Scientist: An arginine on a short helix marks this site on ThiS, a thiamine biosynthesis protein from Colwelliaceae. The target sequence is MPTAKPQTASINIFINGESISLTDSSNNTLTDALTIYQQQNTALSNFALALNGEFISRADHPNTALKPNDSIDIFAPIQGG

The starting antibody Fv is VH: DVQLQESGPSLVKPSQTLSLTCSVTGDSVSRHYWSWIRKFPGNRLEYMGYVDSDGDTTYNPSLKSRISITRDTSKNQYYLDLNSVTTEDTATYYCANNKLGYWGQGTLVTVSA VL: DIVLTQSPATLSVTPGNSVSLSCRASQSIEIELHWYQQKSHESPRLLIKFANILESGIPSRFSGSGSGTDFTLSINSVETEDFGMYFCQQSEKSPRTFGGGTKLEIK

Modelled complex:
């Protein structure tokens, strides 16, 4: 048996229905998930974000821990005036 | 129907610790974030900090190490302690949920010798 | 910290007329701008979130617009119950900050 190491939580979550694996992130936060998402997709701006149907403000992203199978919806529907 | 109610002393002396309780009904303090905000004389609002679902806290740096926010999930309450108060801490104190959509009534705390 | 500057400080209006309240941010906050109403002897009440999304239960005469640094709260056909203080609040960066407020009063 290999020596057990302390494990960073390894979880799968969904962003707009796309499965994202969080295996190399320190605390598996919304910020971590969005960083990975933007590496695979166009950079985001002027978006709102809902976690499991509840809006989460940008200031809270670094401190919002994710759980397995969390669903994130990213909205770019906000239009000027 | 989330409801929040602040309670605690209305008068605190300088250098003492201001301690307030927020009682929550209609939701659990073990979910999401629970915040403290204060309104100074003259209508200036300051976001003080919050406690999250894991019991971890995030504080406004302007309050440095003077602030502590804690919770008791069995009583469905969360608390504010603000250490070493001065007259500049005189304000109306509000508790609020994570979206700031539900606020308590507010409690005026006066810091005076 | 991100400074939010609200103008005007006081706005006098006859009920039935429409008004616009301004909030300007010291740097871009994209759409992370929220609007609150506070009447005398009451707690703040969330009206608009993320610049233009109306909170549930808020009358449709309230609306919001803007992004980046310039934001507007509009009240179409002001009613007597609308008088009070209005605050903007940003959640783009910690610490969250509030504007200094606009007092809406009867003309």
């Amino acid at each position: 048996m290999p020596t057990a190491k302390p494990q960073t939580a390894s979880i799968n979550i969904f962003i707009n229905g796309e499965s994202i694996s969080l295996t190399d992130s320190s605390n598996n936060t919304l910020t971590d998930a969005l960083t990975i998402y933007q590496q695979q997709n166009t950079a985001l701006s002027n978006f709102a974000l809902a976690l499991n149907g509840e809006f989460i403000s940008r200031a809270d992203h670094p401190n919002t821990a994710l759980k397995p199978n969390d669903s994130i919806d990213i909205f770019a529907p906000i239009q000027g005036g | 129907d989330v409801q929040l109610q602040e309670s605690g002393p209305s008068l605190v002396k300088p250098s003492q610790t201001l301690s307030l309780t927020c009682s929550v009904t209609g939701d659990s303090v073990s979910r999401h974030y629970w915040s403290w905000i204060r309104k100074f004389p003259g209508n200036r609002l300051e976001y003080m900090g919050y406690v999250d679902s894991d019991g971890d806290t995030t504080y406004n740096p302007s309050l440095k190490s003077r602030i502590s926010i804690t919770r008791d999930t069995s009583k469905n309450q969360y608390y504010l302690d603000l250490n070493s108060v001065t007259t500049e801490d005189t304000a109306t104190y509000y508790c609020a949920n994570n979206k700031l959509g539900y606020w308590g009534q507010g409690t005026l705390v006066t810091v005076s010798a | 910290d991100i400074v939010l500057t609200q103008s005007p400080a006081t706005l006098s209006v006859t009920p039935g007329n429409s008004v616009s309240l301004s909030c300007r941010a010291s740097q871009s906050i994209e759409i992370e701008l929220h609007w609150y109403q506070q009447k005398s002897h009451e707690s703040p009440r969330l009206l608009i979130k993320f610049a233009n999304i109306l909170e549930s239960g808020i009358p449709s005469r309230f609306s919001g617009s803007g992004s980046g640094t310039d934001f507007t709260l509009s009240i179409n056909s002001v009613e007597t119950e609308d008088f009070g203080m209005y605050f903007c609040q940003q959640s783009e960066k910690s610490p969250r900050t509030f504007g200094g407020g606009t007092k809406l009063e009867i003309k």

Colleague: That is Arg58, ringed by L:Glu30, L:Glu32 and L:Glu92. H: and L: mark the binder's heavy and light chains, target residues have no prefix, and numbering runs sequentially along each chain. Every structure and binding effect here is computed, not measured. Each trial is compared with the template, the best design so far.

Scientist: H:Tyr50 grazes Asp60 and Asn63, and L:Glu92 forms a salt bridge with Arg58. Do proline in place of H:Tyr50 and glycine in place of L:Glu92 improve binding?

Colleague: No, predicted binding is worse, with no reliable pose. Glycine gives up the bridge and proline may distort its loop; either could be responsible.

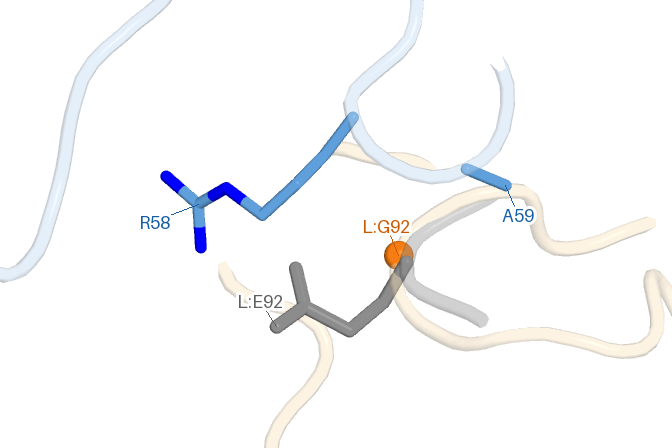
Glycine in place of L:Glu92 near Arg58 and Ala59, with the old side chain gray, the new residue orange and the target blue. The close-ups each come from a single predicted structure, whose polar contacts are dashed; the text follows the consensus of the predictions, so the two can differ.

Scientist: H:Lys99 rests against Glu54, and L:Ile31 against Asn46, Phe47 and Ala48. Claim: tyrosine in place of H:Lys99 with phenylalanine in place of L:Ile31 binds better. Agree?

Colleague: Disagree; it is predicted to bind worse. Its placement is uncertain, though the rings may be too bulky.

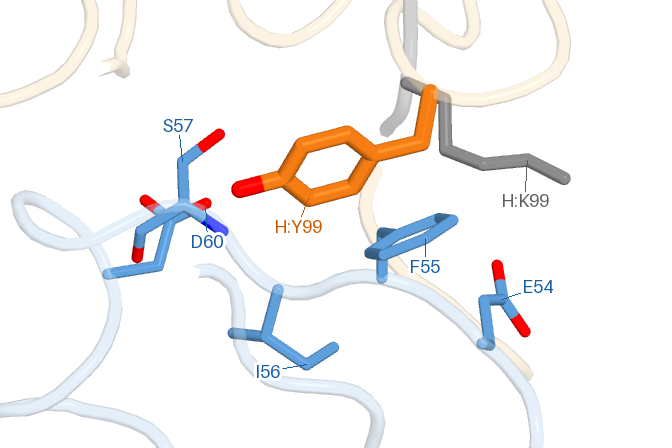
Tyrosine in place of H:Lys99, overlaid on the template's pose near Glu54 and Phe55.

Scientist: L:Glu32 lies against Ser57 and binds Arg58 through both charge and backbone; H:Gly101 and L:Glu55 make no lasting contact. Briefly: phenylalanine in place of L:Glu32, aspartate in place of H:Gly101 and methionine in place of L:Glu55?

Colleague: They greatly impair predicted binding, and no clear pose emerges. Losing the acid at Arg58 is the likeliest cause, though untested alone.

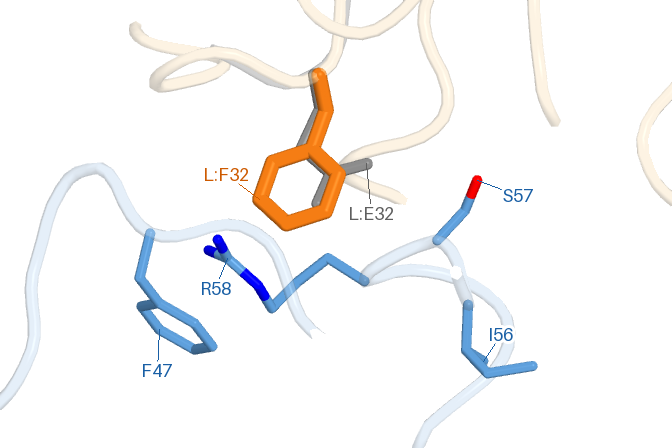
Phenylalanine in place of L:Glu32, overlaid on the template's pose near Ser57 and Arg58.

Scientist: H:Tyr33 leans on Asp60 and hydrogen-bonds to Thr64, while L:Ser94 brushes Ala59. Imagine arginine in place of H:Tyr33 and aspartate in place of L:Ser94. How would affinity compare?

Colleague: Predicted affinity is higher, so this becomes the template. Arginine keeps those contacts, adding a salt bridge to Asp60 and hydrogen bonds to the backbone of Asp60 and Asn63. Aspartate still only brushes Ala59, so arginine looks the likelier contributor.

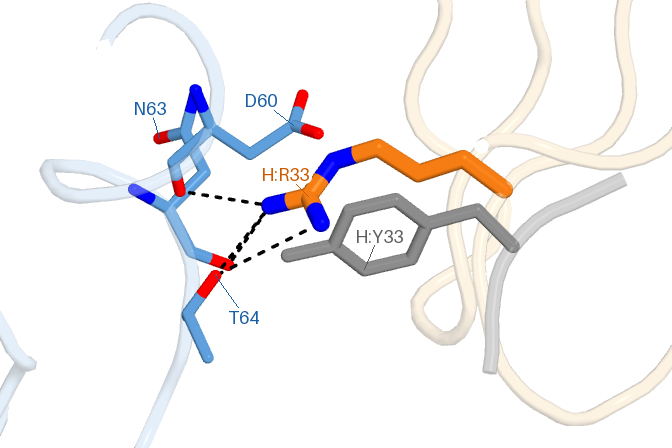
Arginine in place of H:Tyr33 near Asp60, Asn63 and Thr64.

Scientist: Now H:Arg33 pairs with Asp60, L:Ile31 sits on the Asn46 loop, and L:Glu92 pairs with Arg58. Good or bad: tyrosine in place of H:Arg33, methionine in place of L:Ile31 and serine in place of L:Glu92?

Colleague: Very bad for predicted binding, with no dependable pose. Giving up charge pairing at both Asp60 and Arg58 plausibly explains it.

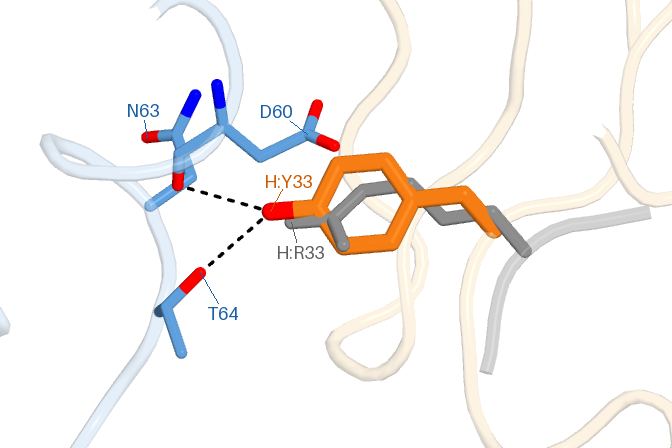
Tyrosine in place of H:Arg33 near Asp60, Asn63 and Thr64.

Scientist: L:Phe50 covers Ala48, Phe55 and Ser57; L:Ser91 hydrogen-bonds to Ser57 and, backbone to backbone, Ala59. Do asparagine in place of L:Phe50 and alanine in place of L:Ser91 gain affinity?

Colleague: No, predicted affinity falls sharply and the pose is unresolved. Losing the ring's hydrophobic cover, the serine hydroxyl or both probably matters.

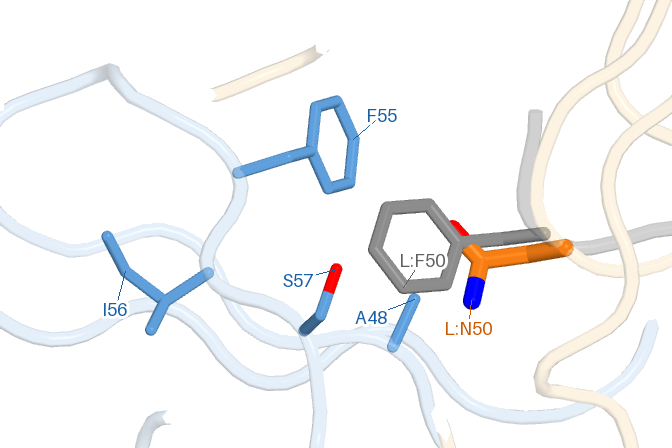
Asparagine in place of L:Phe50 near Ala48, Phe55 and Ser57.

Scientist: H:His32 now just grazes Glu54, and H:Lys99 lies against Glu54 and Phe55. Do phenylalanine in place of H:His32 and asparagine in place of H:Lys99 improve binding?

Colleague: Yes, in the predictions, and both carry forward. Phenylalanine settles against Glu54 and Ile56. Asparagine makes little contact, but neighbouring H:Asn98 gains hydrogen bonds to Glu54 and the Phe55 backbone, perhaps because the shorter side chain leaves room.

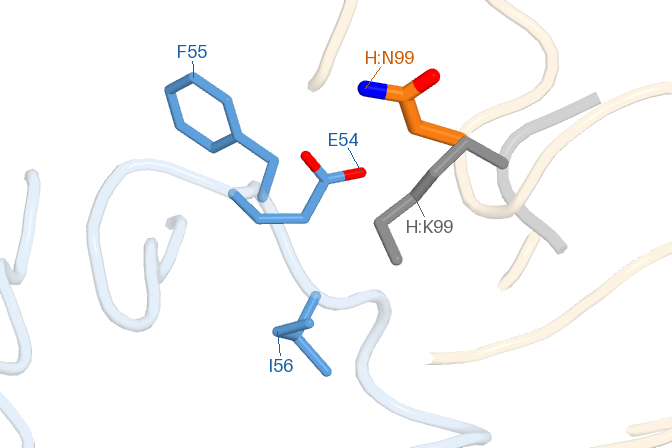
Asparagine in place of H:Lys99 near Glu54, Phe55 and Ile56.

Scientist: L:Ile53 touches Phe55. Claim: methionine in place of L:Ile53 makes a better binder. Agree?

Colleague: Agree, it is predicted to bind better and joins the template. Methionine keeps Phe55 and also reaches Phe75, probably because it is longer and more flexible. Elsewhere, L:Asp94 now sits near the like-charged Asp60.

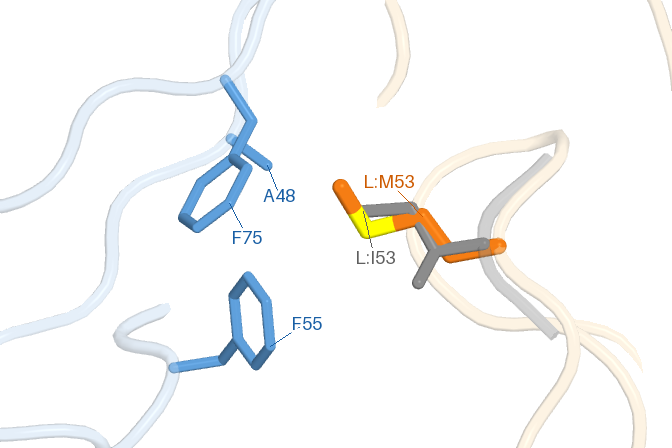
Methionine in place of L:Ile53 near Phe55 and Phe75.

Scientist: H:Arg33 holds Asp60, Asn63 and Thr64, and H:Asn98 bonds to Glu54 and Phe55. Briefly: threonine in place of H:Arg33 and isoleucine in place of H:Asn98?

Colleague: They severely impair modelled binding, leaving no trustworthy pose. Threonine lacks arginine's reach and charge, and isoleucine's side chain cannot hydrogen-bond, so both may contribute.

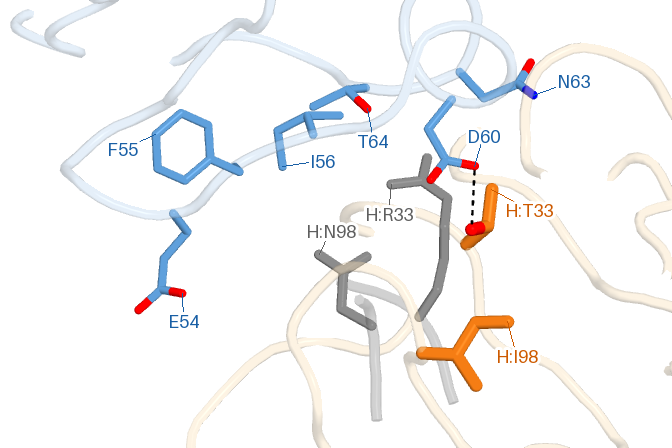
Threonine in place of H:Arg33 and isoleucine in place of H:Asn98, near Glu54, Phe55 and Asp60.

Scientist: Imagine only tyrosine in place of H:Arg33, the partner of Asp60. How would affinity compare?

Colleague: Predicted affinity is much lower. Tyrosine still touches and hydrogen-bonds along Asp60, Asn63 and Thr64, but the salt bridge disappears, as does H:Asn98's bond to Glu54. This isolated change suggests that hydrogen bonds cannot stand in for the positive charge.

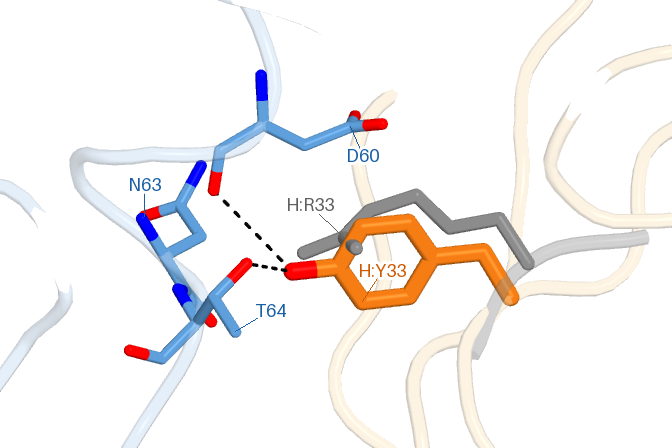
Tyrosine in place of H:Arg33 beside Asp60, Asn63 and Thr64.

Scientist: H:Arg33 and L:Arg96 both form salt bridges with Asp60. Good or bad: methionine in place of H:Arg33 and asparagine in place of L:Arg96?

Colleague: Very bad, by prediction, with no settled pose. Asp60 presumably suffers from losing its positive partners, though L:Arg96's own share is unknown.

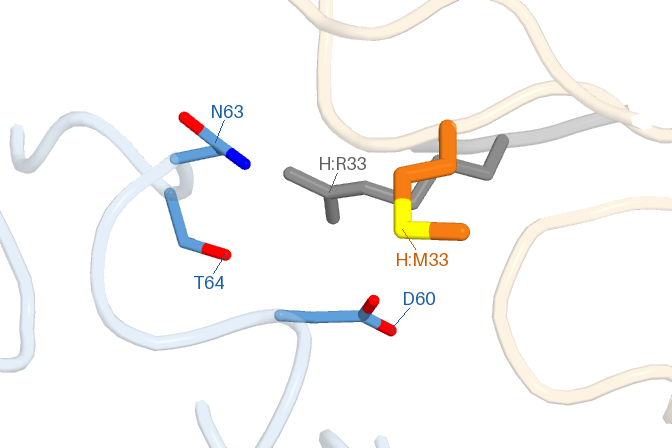
Methionine in place of H:Arg33 near Asp60, Asn63 and Thr64.

Scientist: H:Tyr50 skims Asp60, while H:Asp52 and H:Gly101 have no consistent contact. Do lysine in place of H:Tyr50, glutamate in place of H:Asp52 and alanine in place of H:Gly101 gain affinity?

Colleague: Yes, predicted affinity improves, and all enter the template. Lysine adds a salt bridge to Asp60, the probable benefit. Glutamate brings a like charge near Asp60 and alanine makes no steady contact, so they may be passengers.

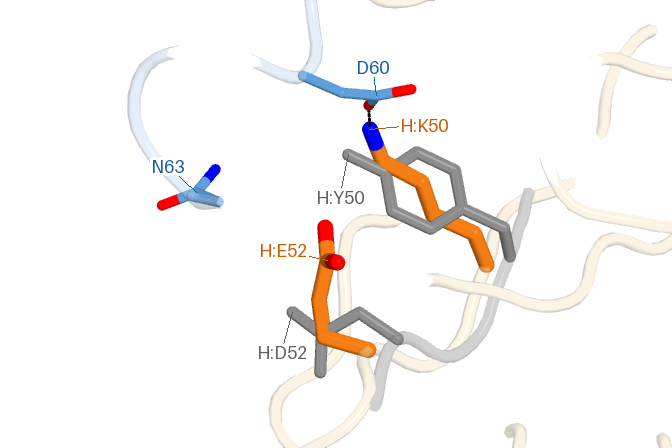
Lysine in place of H:Tyr50 and glutamate in place of H:Asp52, near Asp60 and Asn63.

Scientist: L:Ile31 spans Asn46 to Ala48, L:Phe50 covers Ala48 and Phe55, and L:Glu92 holds Arg58 and Ala59. Do lysine in place of L:Ile31, serine in place of L:Phe50 and aspartate in place of L:Glu92 improve binding?

Colleague: No, predicted binding is far worse. Lysine keeps only Asn46, serine scarcely reaches Ala48, and aspartate retains the Arg58 bridge but loses its other contacts. Lost hydrophobic packing is a likely cause.

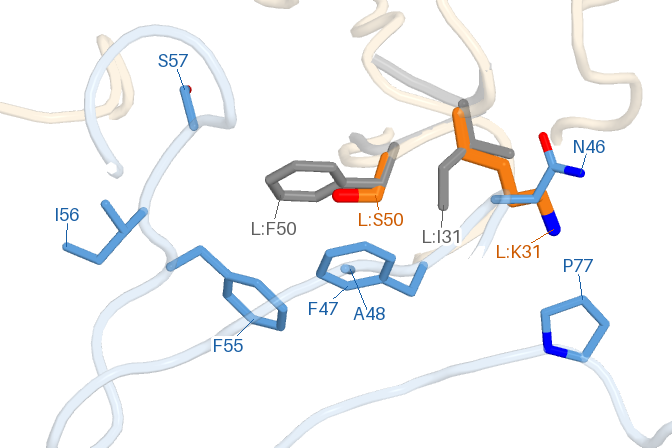
Lysine in place of L:Ile31 and serine in place of L:Phe50, near Asn46, Phe47, Ala48 and Phe55.

Scientist: L:Asp94 sits close to Asp60, acid beside acid. Claim: isoleucine in place of L:Asp94 binds better. Agree?

Colleague: Disagree; it is predicted to bind far worse. Isoleucine only grazes Ala59 and Asn63. H:Arg33 gains a bridge to Glu54 but loses its packing against Asp60, and H:Phe32 leaves Leu51 and Ile56. Aspartate may help position the heavy chain, but its own contacts don't explain this.

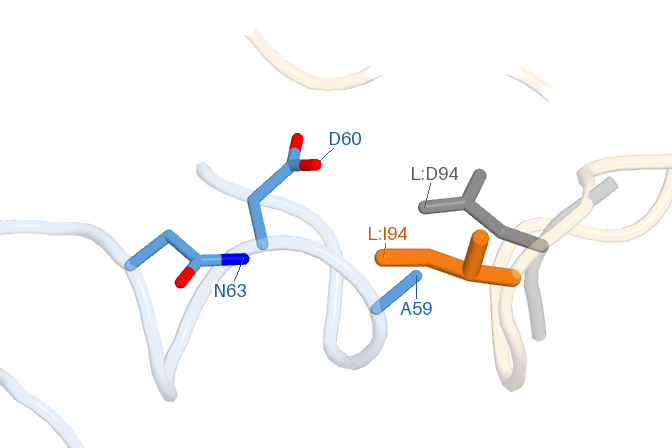
Isoleucine in place of L:Asp94 near Ala59, Asp60 and Asn63.

Scientist: H:Arg33 still pairs with Asp60, and L:Ile31 still spans Asn46 to Ala48. Briefly: serine in place of H:Arg33 and histidine in place of L:Ile31?

Colleague: They strongly impair predicted binding. Serine hardly reaches Asp60, and histidine hydrogen-bonds to Asn46 but leaves Phe47 and Ala48. A new bond from H:Asn99 to Glu54 apparently cannot compensate.

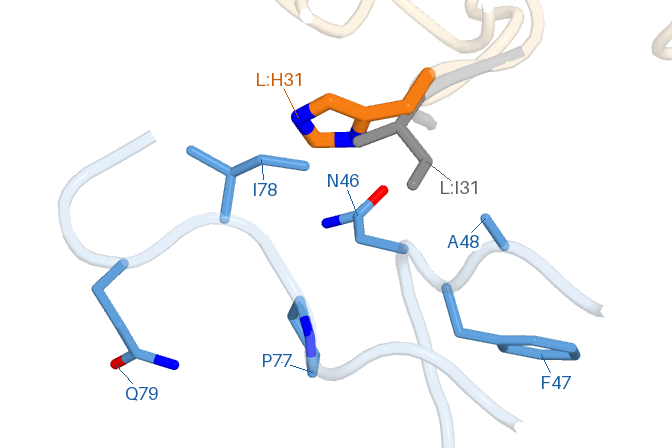
Histidine in place of L:Ile31 near Asn46, Phe47 and Ala48.

Scientist: Which design is best overall?

Colleague: The template completed by H:Lys50, H:Glu52 and H:Ala101, which also carries H:Phe32, H:Arg33, H:Asn99, L:Met53 and L:Asp94. It is predicted to bind far better than the start, with a confidently modelled interface: VH: DVQLQESGPSLVKPSQTLSLTCSVTGDSVSRFRWSWIRKFPGNRLEYMGKVESDGDTTYNPSLKSRISITRDTSKNQYYLDLNSVTTEDTATYYCANNNLAYWGQGTLVTVSA VL: DIVLTQSPATLSVTPGNSVSLSCRASQSIEIELHWYQQKSHESPRLLIKFANMLESGIPSRFSGSGSGTDFTLSINSVETEDFGMYFCQQSEKDPRTFGGGTKLEIK

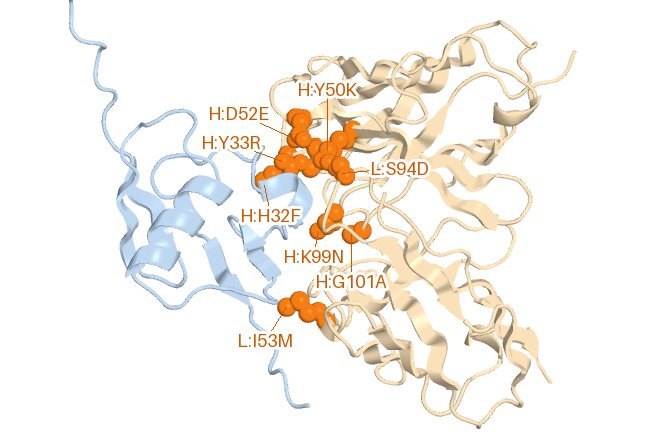
The final complex, with the target pale blue, the binder pale orange and side chains differing from the start as orange spheres.

Scientist: So what does this target want?

Colleague: The predictions favor positive charges around Asp60, from H:Arg33, H:Lys50 and L:Arg96, and acids around Arg58, from L:Glu30, L:Glu32 and L:Glu92. They favor hydrophobic side chains at L:Ile31, L:Phe50 and L:Met53 over Phe47, Ala48, Phe55 and Phe75, and at H:Phe32 against Leu51 and Ile56. Small polar residues supply hydrogen bonds: H:Asn98 to Glu54 and Phe55, L:Ser91 to Ser57. Much of this rests on grouped changes, but it argues against removing salt bridges or putting polar residues on the hydrophobic patch. The single changes warn most clearly against tyrosine in place of H:Arg33 and isoleucine in place of L:Asp94, however unfavorable that acid looks.